# Mutations at a nanobody's interface with the ribonuclease P protein

The target was the protein component of bacterial ribonuclease P, the enzyme that matures the 5′ ends of transfer RNAs.

Target sequence: MKKAYRVKSDKDFQAIFTEGRSVANRKFVVYSLEKDQSHYRVGLSVGKRLGNAVVRNAIKRKLRHVLMELGPYLGTQDFVVIARKGVEELDYSTMKKNLVHVLKLAKLYQEGSIREKEI

Starting nanobody: QVQLQESGGGLVQPGGSLRLSCAASGLTLSLYTMGWFRQAPGKEREFVAMITSSGGRTDYADSVKGRFTISRDNGKNTVYLQMDSLKPEDTAVYYCAASDIDFVGPRFGELADSWGQGTQVTVSS

Structure prediction before any mutation:
């Protein structure tokens, strides 16, 4: 995932957590904040209770791959995805289903991202 | 995984002081962001104070700024809440909370995954 699509600074993370809207399902919590920008930026938070550094990095890598696949359907918000207990056990397909579900609840995901064309 | 035990609550007169302790067992608290919350009867649990795992950053609810101080002693695996200039409005059950996700702010309670059982603080003339 390109660096331009990542929430990197502590200041930006804190703004999202402080001012953003929050939505959750059983596997993820999502905080999101509206921004005047051309594309989304995403931050990942994977807590130490989900595993050692190797396990946490594997979770993050899988999440980044899923989010890259979902990119065409995402808007222009900043958001943070927080992994809940149980995410460490998910395969790619199940992780994707749960991520799509929570992103729809958060109103960050647009089904049929290609707008209906003028006839 | 983290078990948290609060102590130091009690009855105190307005203007008095108390020091609450939160001792952890099973894990090292220095790896966790720690916070204090309180709940008065019939009210929602509210944020009081927090301290980060690594940065030494703290945050406080506006209602307690200047009167309460959060600190940690990693050698004793314990977090403290020093409460000075206590008011009747501070009467509540005080809870210790922990999260292994770094976050600073009053919404820390949304990310906390371990909670203590609470200790009663009563401020009464």
């Amino acid at each position: 995932m390109k660096k331009a699509y990542r929430v990197k600074s502590d200041k930006d993370f804190q703004a999202i957590f402080t001012e953003g809207r929050s939505v959750a399902n059983r596997k993820f919590v999502v905080y999101s904040l509206e921004k005047d920008q051309s594309h989304y930026r995403v931050g990942l938070s994977v807590g130490k209770r989900l595993g050692n550094a190797v396990v946490r990095n594997a979770i993050k890598r899988k999440l980044r791959h899923v989010l890259m696949e979902l990119g065409p359907y995402l808007g222009t918000q900043d958001f943070v995805v927080i992994a809940r207990k149980g995410v460490e056990e998910l395969d790619y397909s199940t992780m994707k289903k749960n991520l799509v579900h929570v992103l729809k609840l958060a109103k960050l995901y647009q089904e049929g991202s290609i707008r209906e064309k003028e006839i | 995984q983290v078990q948290l035990q609060e102590s130091g609550g009690g009855l105190v007169q307005p203007g008095g002081s108390l020091r609450l302790s939160c001792a952890a067992s099973g894990l090292t608290l220095s790896l966790y962001t720690m916070g204090w919350f309180r709940q008065a009867p019939g009210k929602e649990r509210e944020f009081v104070a927090m301290i980060t795992s690594s940065g030494g950053r703290t945050d406080y609810a506006d209602s307690v700024k200047g009167r309460f101080t959060i600190s940690r002693d990693n050698g004793k695996n314990t977090v403290y809440l020093q409460m000075d200039s206590l008011k009747p409005e501070d009467t509540a059950v005080y809870y210790c909370a922990a999260s292994d996700i770094d976050f600073v702010g009053p919404r820390f309670g949304e990310l906390a995954d371990s909670w203590g059982q609470g200790t009663q603080v009563t401020v009464s003339s």

The site spanned two helical segments of the target, around Phe17 and around Lys48 and Arg49, and strands bearing Ser22, Val29, Tyr31 and Ile82. The nanobody met it mainly through CDR3, the third of its binding loops. Numbering is sequential along each chain and follows no antibody scheme. Every structure and binding effect described here was computed rather than measured. Each step was compared with the reference, the best design up to that point.

## Arginine 57 to asparagine, isoleucine 101 to phenylalanine

This pair of mutations lowered predicted affinity. Arg57 in CDR2 had formed a salt bridge with target Asp10, while Ile101 in CDR3 lay against target Ile82. The variant could not be placed reliably, and either lost charge or added bulk may have been responsible.

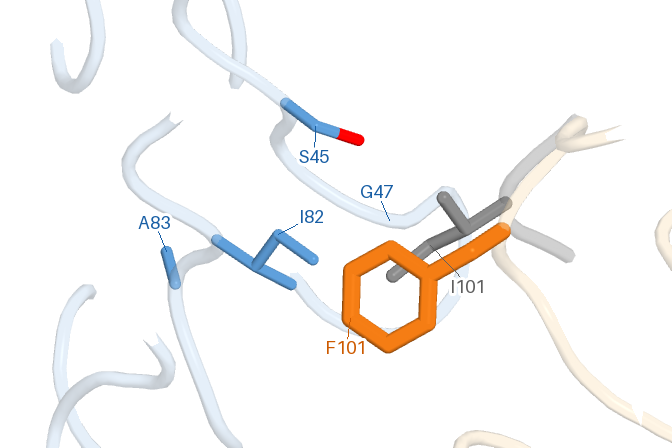
Isoleucine 101 (gray) to phenylalanine (orange), with target Ser45, Gly47, Ile82 and Ala83 in blue. Here and below, any dashes link polar atoms that lie close in one sampled model; the description keeps to bonds found in a majority of the models.

## Aspartate 100 to glycine

Glycine at this CDR3 position scored below the reference. Asp100 had rested against target Gly47 and Arg49, hydrogen bonding to the latter's backbone. Glycine has no side chain to do this, which may explain why no dependable complex emerged.

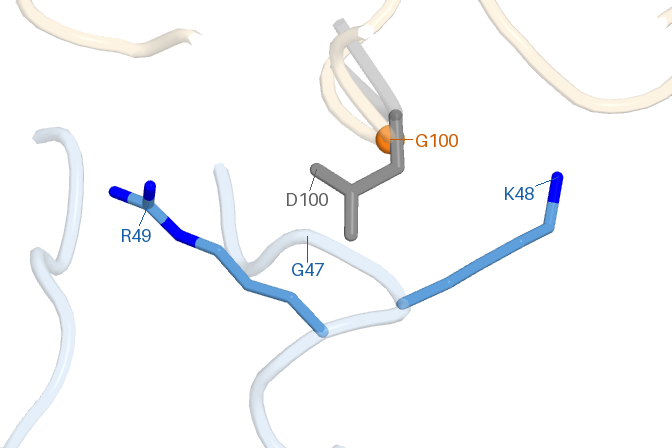
Aspartate 100 to glycine, beside target Gly47, Lys48 and Arg49.

## Aspartate 113 to isoleucine

Isoleucine here gave a better predicted binder, which became the reference. Asp113, late in CDR3, had formed a salt bridge with target Arg49, and Ile113 kept the contact without the charge. A hydrophobic side chain may suit the arginine's aliphatic stem and cost less to withdraw from water.

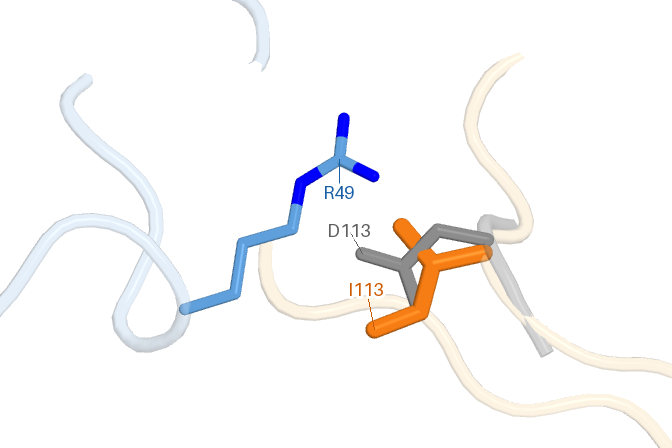
Aspartate 113 to isoleucine, beside target Arg49.

## Tyrosine 32 to leucine, aspartate 100 to arginine

The calculation strongly disfavored this combination and left its placement uncertain. Tyr32 in CDR1 had only grazed target Arg49, whereas Asp100 in the new reference formed a salt bridge with it and hydrogen bonded to the target backbone at Lys48 and Arg49. Arginine would plausibly be repelled there, although its effect was not isolated.

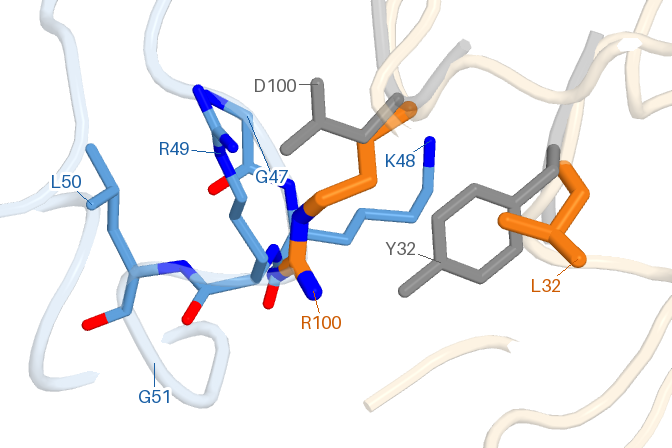
Aspartate 100 to arginine and tyrosine 32 to leucine, overlaid on the earlier pose near target Lys48 and Arg49.

## Serine 53 to leucine

Predicted affinity was much lower with leucine in this CDR2 position. Ser53 had made only glancing contact with target Lys48, and the variant had no clear binding mode. So slight a contact does not explain the loss, though space may have been limited.

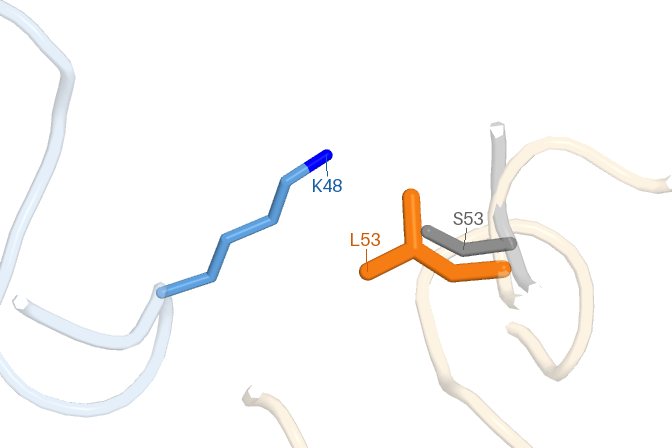
Serine 53 to leucine, near target Lys48.

## Aspartate 100 and isoleucine 101 to glutamine, glutamate 110 to valine

These CDR3 mutations together scored far below the reference, without a trustworthy complex. They removed the charge facing target Arg49, put a polar group where Ile101 had met target Ile82, and eliminated the carboxylate that hydrogen bonded to target Tyr31. Any of these could have contributed.

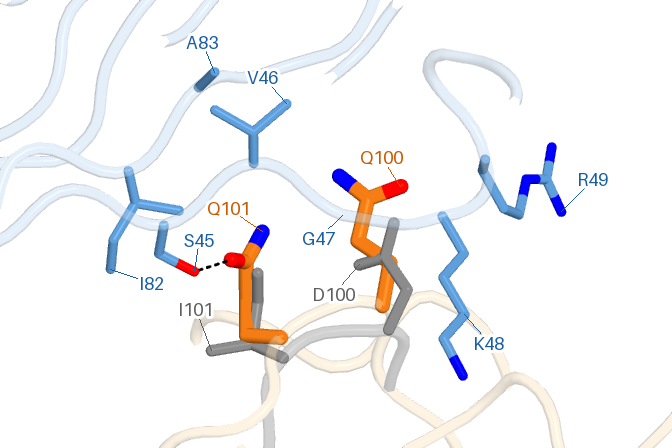
Aspartate 100 and isoleucine 101 to glutamine, near target Gly47, Lys48, Arg49 and Ile82.

## Isoleucine 101 to proline, phenylalanine 103 to isoleucine, glycine 105 to glutamine

This triple mutant was a much poorer predicted binder, of uncertain orientation. Ile101 and Phe103 had leaned on target Ile82 and Phe17, respectively, while Gly105 had no lasting partner. Introducing proline and removing glycine both restrict the backbone, so CDR3 may have lost its shape.

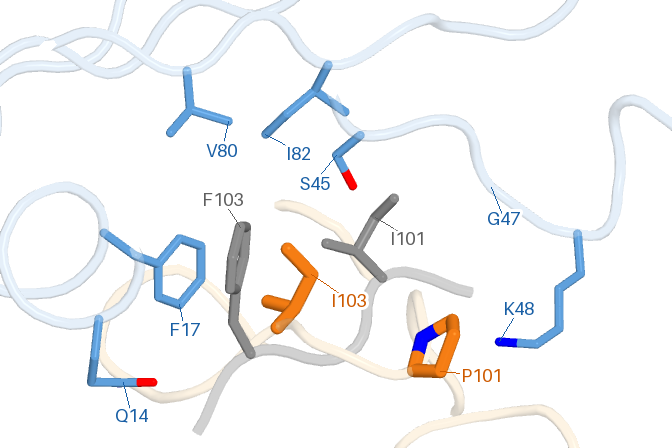
Phenylalanine 103 to isoleucine and isoleucine 101 to proline, overlaid on the earlier pose near target Phe17 and Ile82.

## Arginine 107 to phenylalanine

Phenylalanine was predicted to diminish binding sharply. Arg107 in CDR3 had lain against target Tyr31 and hydrogen bonded to the target backbone at Phe17, Thr18 and Gly20. A phenyl ring cannot donate such bonds, a likely reason that no convincing arrangement was found.

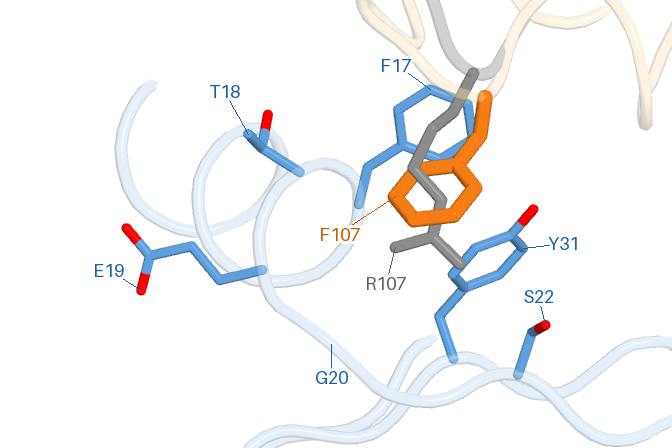
Arginine 107 to phenylalanine, overlaid on the earlier pose near target Phe17, Gly20 and Tyr31.

## Isoleucine 101 to leucine, arginine 107 to serine, isoleucine 113 to glutamate

Predicted affinity was far lower for this set, and its geometry remained unresolved. Serine was probably too short to reach the target backbone as Arg107 had. However, the side chains facing target Ile82 and Arg49 also changed, so the loss could not be apportioned.

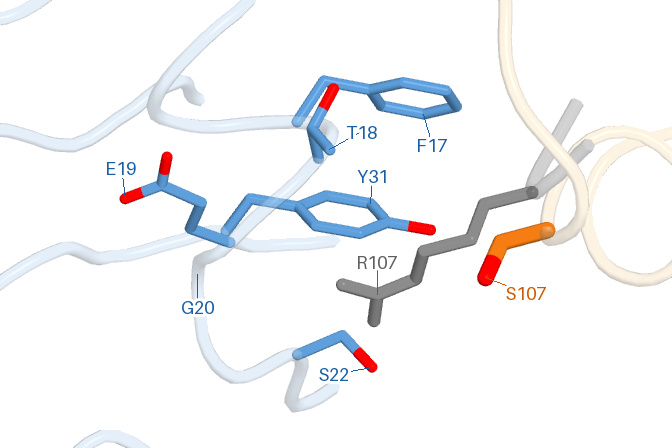
Arginine 107 to serine, overlaid on the earlier pose near target Phe17, Gly20 and Tyr31.

## Serine 53 to isoleucine, phenylalanine 108 to serine

This pair was heavily disfavored by the calculation and could not be positioned with confidence. Ser53 had merely brushed target Lys48, and Phe108 had no persistent target contact. Crowding at position 53 or lost internal support for CDR3 were possible causes, but the contacts established neither.

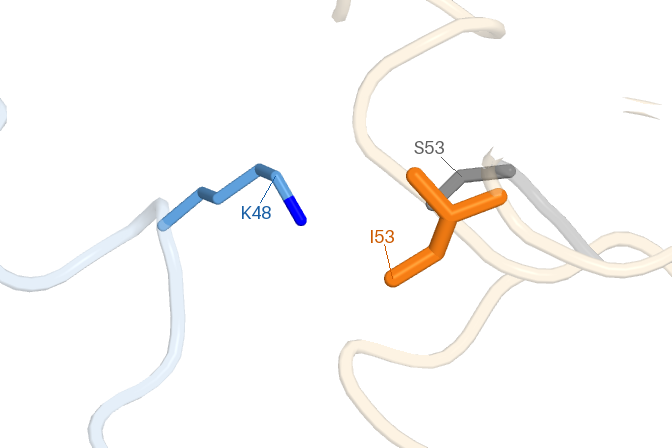
Serine 53 to isoleucine, overlaid on the earlier pose near target Lys48.

## Arginine 107 to tryptophan

Tryptophan made a poorer predicted binder. The nanobody shifted, with Trp107 hydrogen bonding to target Ser22 and lying across target Val23, Ala24, Val29 and Tyr31. Arginine's bonds to the target backbone disappeared, as did the contacts of binder Glu110 with target Tyr31 and binder Leu111 with target Ile82. The new packing apparently did not compensate.

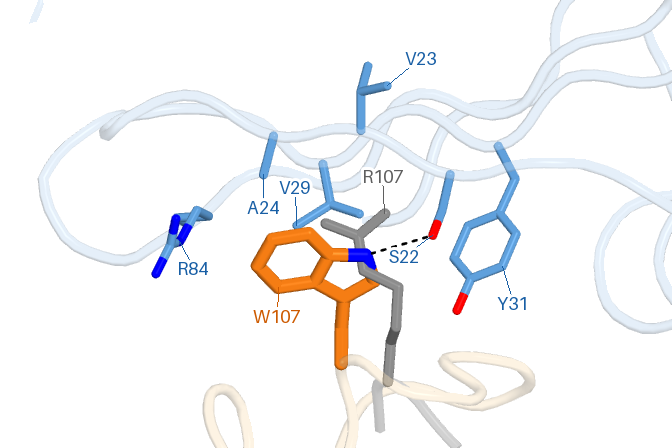
Arginine 107 to tryptophan, with the old binder overlaid on the new pose near target Ser22, Val29 and Tyr31.

## Leucine 29 to phenylalanine, leucine 31 to isoleucine

These CDR1 mutations scored above the reference and were both carried forward. Position 31 exchanged a backbone hydrogen bond to target Lys48 for packing against it, while position 29 had no consistent target contact before or after. The contacts offered no clear explanation for the gain.

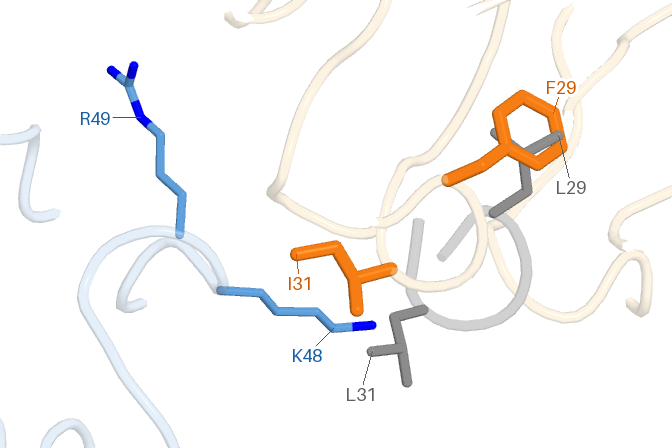
Leucine 31 to isoleucine and leucine 29 to phenylalanine, near target Lys48 and Arg49.

## Aspartate 100 to isoleucine

Isoleucine was predicted to diminish binding greatly, and no reliable complex was obtained. It could reproduce neither the aspartate's salt bridge with target Arg49 nor its side-chain hydrogen bonds to the target backbone. Those bonds may explain why the same substitution fared so differently at position 113.

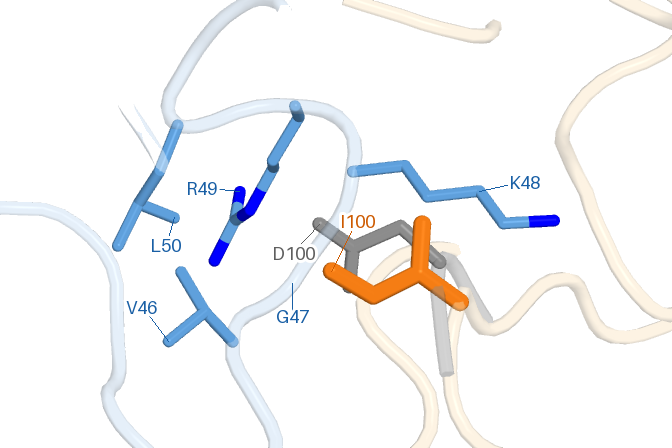
Aspartate 100 to isoleucine, overlaid on the earlier pose near target Gly47, Lys48 and Arg49.

## Tyrosine 32 to glutamine

Glutamine scored far below the reference and left the binding mode undefined. The marginal contact between Tyr32 and target Arg49 did not account for this. The ring may have supported the nanobody's own loops, with glutamine offering nothing in exchange.

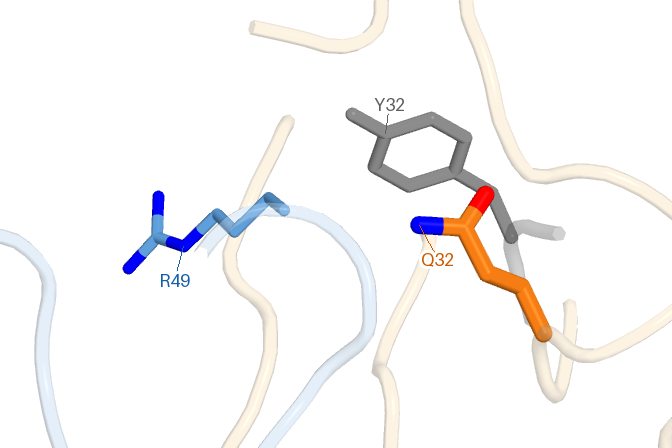
Tyrosine 32 to glutamine, near target Arg49.

## Tyrosine 32 to glutamate, phenylalanine 103 and valine 104 to leucine

Predicted affinity was higher with these mutations, and all three entered the reference. Whereas Tyr32 had skimmed target Arg49, Glu32 formed a salt bridge with target Lys48. Leu103 retained the contact with target Phe17, and position 104 went from a faint touch on target Gln14 to a hydrogen bond through its own backbone.

Elsewhere, binder Phe29 settled against target Lys48 and Arg49, and binder Ser30 hydrogen bonded to that lysine. Binder Ile31 and Ile101 lost their respective contacts with target Lys48 and Ile82. The contrast with glutamine suggested that negative charge helped at position 32, but the leucines could also have contributed.

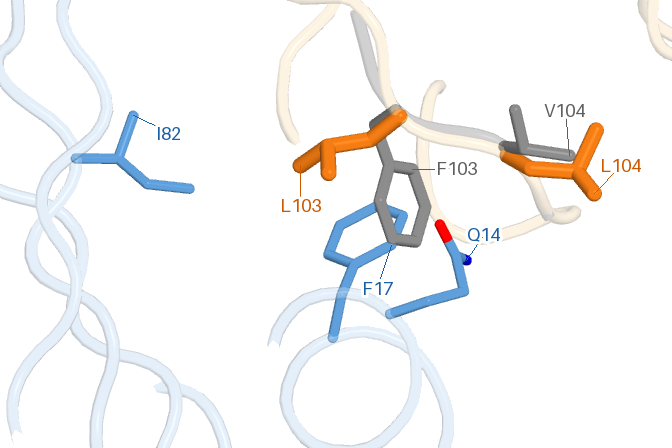
Phenylalanine 103 and valine 104 to leucine, near target Gln14, Phe17 and Ile82.

## Phenylalanine 29 to tyrosine, arginine 107 to threonine

This double mutant was a far poorer predicted binder. Tyr29 preserved the contacts with target Lys48 and Arg49. Thr107 hydrogen bonded to target Tyr31 but lacked arginine's bonds to target Phe17, Gly20 and Ser22. Binder Leu103 moved from target Phe17 to Asp10, binder Arg57 replaced Leu104 at target Gln14, and binder Ile101 left target Gly47. This rearrangement pointed toward position 107, without isolating it.

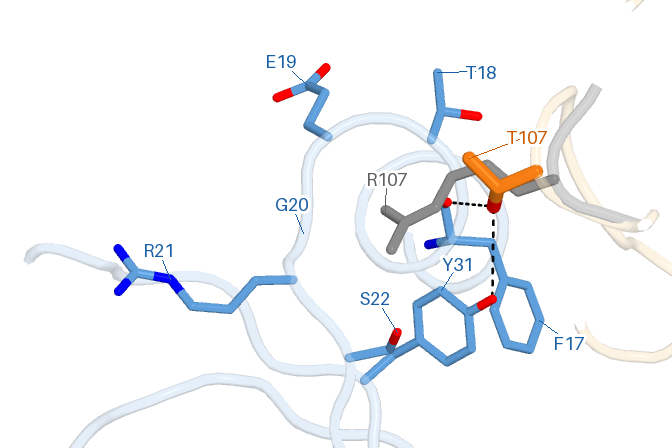
Arginine 107 to threonine, near target Phe17, Gly20, Ser22 and Tyr31.

## Arginine 107 to methionine

The calculation disfavored methionine. Long and flexible but lacking arginine's hydrogen bond donors, it only just reached target Ser22 and Tyr31. Binder Arg57 gained contact with target Gln14, but the binder lost the Asp100 salt bridge, the Leu104 hydrogen bond and the contact of Leu111 with target Phe17. Length alone therefore seemed insufficient.

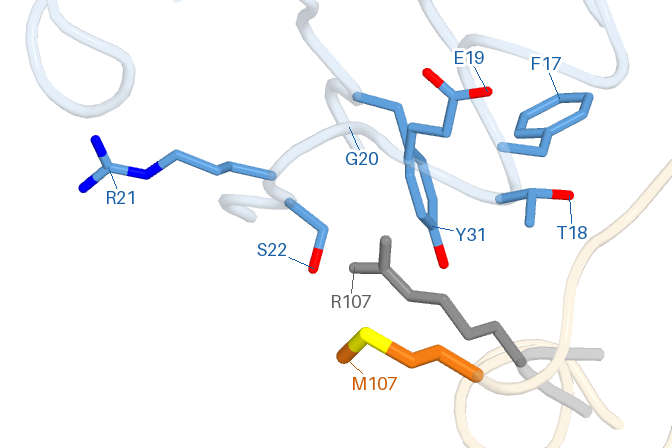
Arginine 107 to methionine, near target Phe17, Gly20, Ser22 and Tyr31.

## The combined mutations and the target's preferences

The best design combined leucine 29 to phenylalanine, leucine 31 to isoleucine, tyrosine 32 to glutamate, phenylalanine 103 to leucine, valine 104 to leucine and aspartate 113 to isoleucine. Its predicted affinity was far higher than that of the starting nanobody, and its interface was modelled with moderate confidence.

Final sequence: QVQLQESGGGLVQPGGSLRLSCAASGLTFSIETMGWFRQAPGKEREFVAMITSSGGRTDYADSVKGRFTISRDNGKNTVYLQMDSLKPEDTAVYYCAASDIDLLGPRFGELAISWGQGTQVTVSS

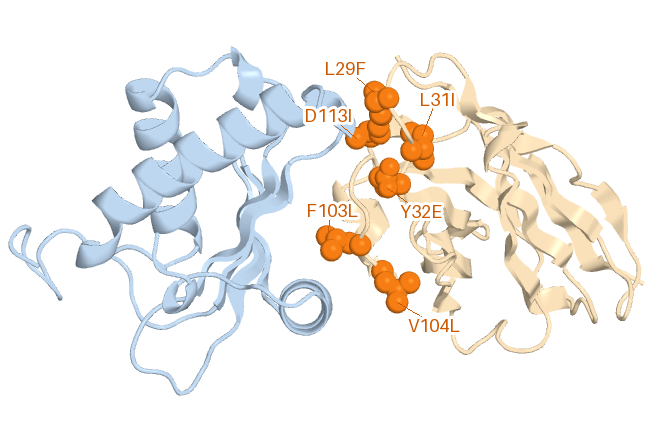
The final complex, with the target pale blue, the binder pale orange and side chains differing from the start as orange spheres.

The predictions favored two charged anchors in the binder's CDR3: aspartate at 100, engaging the backbone and positive charge of the target's Lys48–Arg49 segment, and arginine at 107, donating hydrogen bonds around target Phe17 and Gly20. Nearby, binder Leu103 and Leu111 together covered the patch formed by target Phe17, Val29, Tyr31 and Ile82, while binder Glu110 hydrogen bonded to the tyrosine. Around the target's basic pair, the favored binder mixed hydrophobic Phe29 and Ile113 with polar Ser30 and acidic Glu32, although only Ile113 was tested alone.

The calculations argued against replacing either anchor, placing a bulky aliphatic residue at binder position 53, or putting glutamine at 32. Changes to binder Ile101 were also disfavored, but always alongside other mutations, so its own requirements remained uncertain.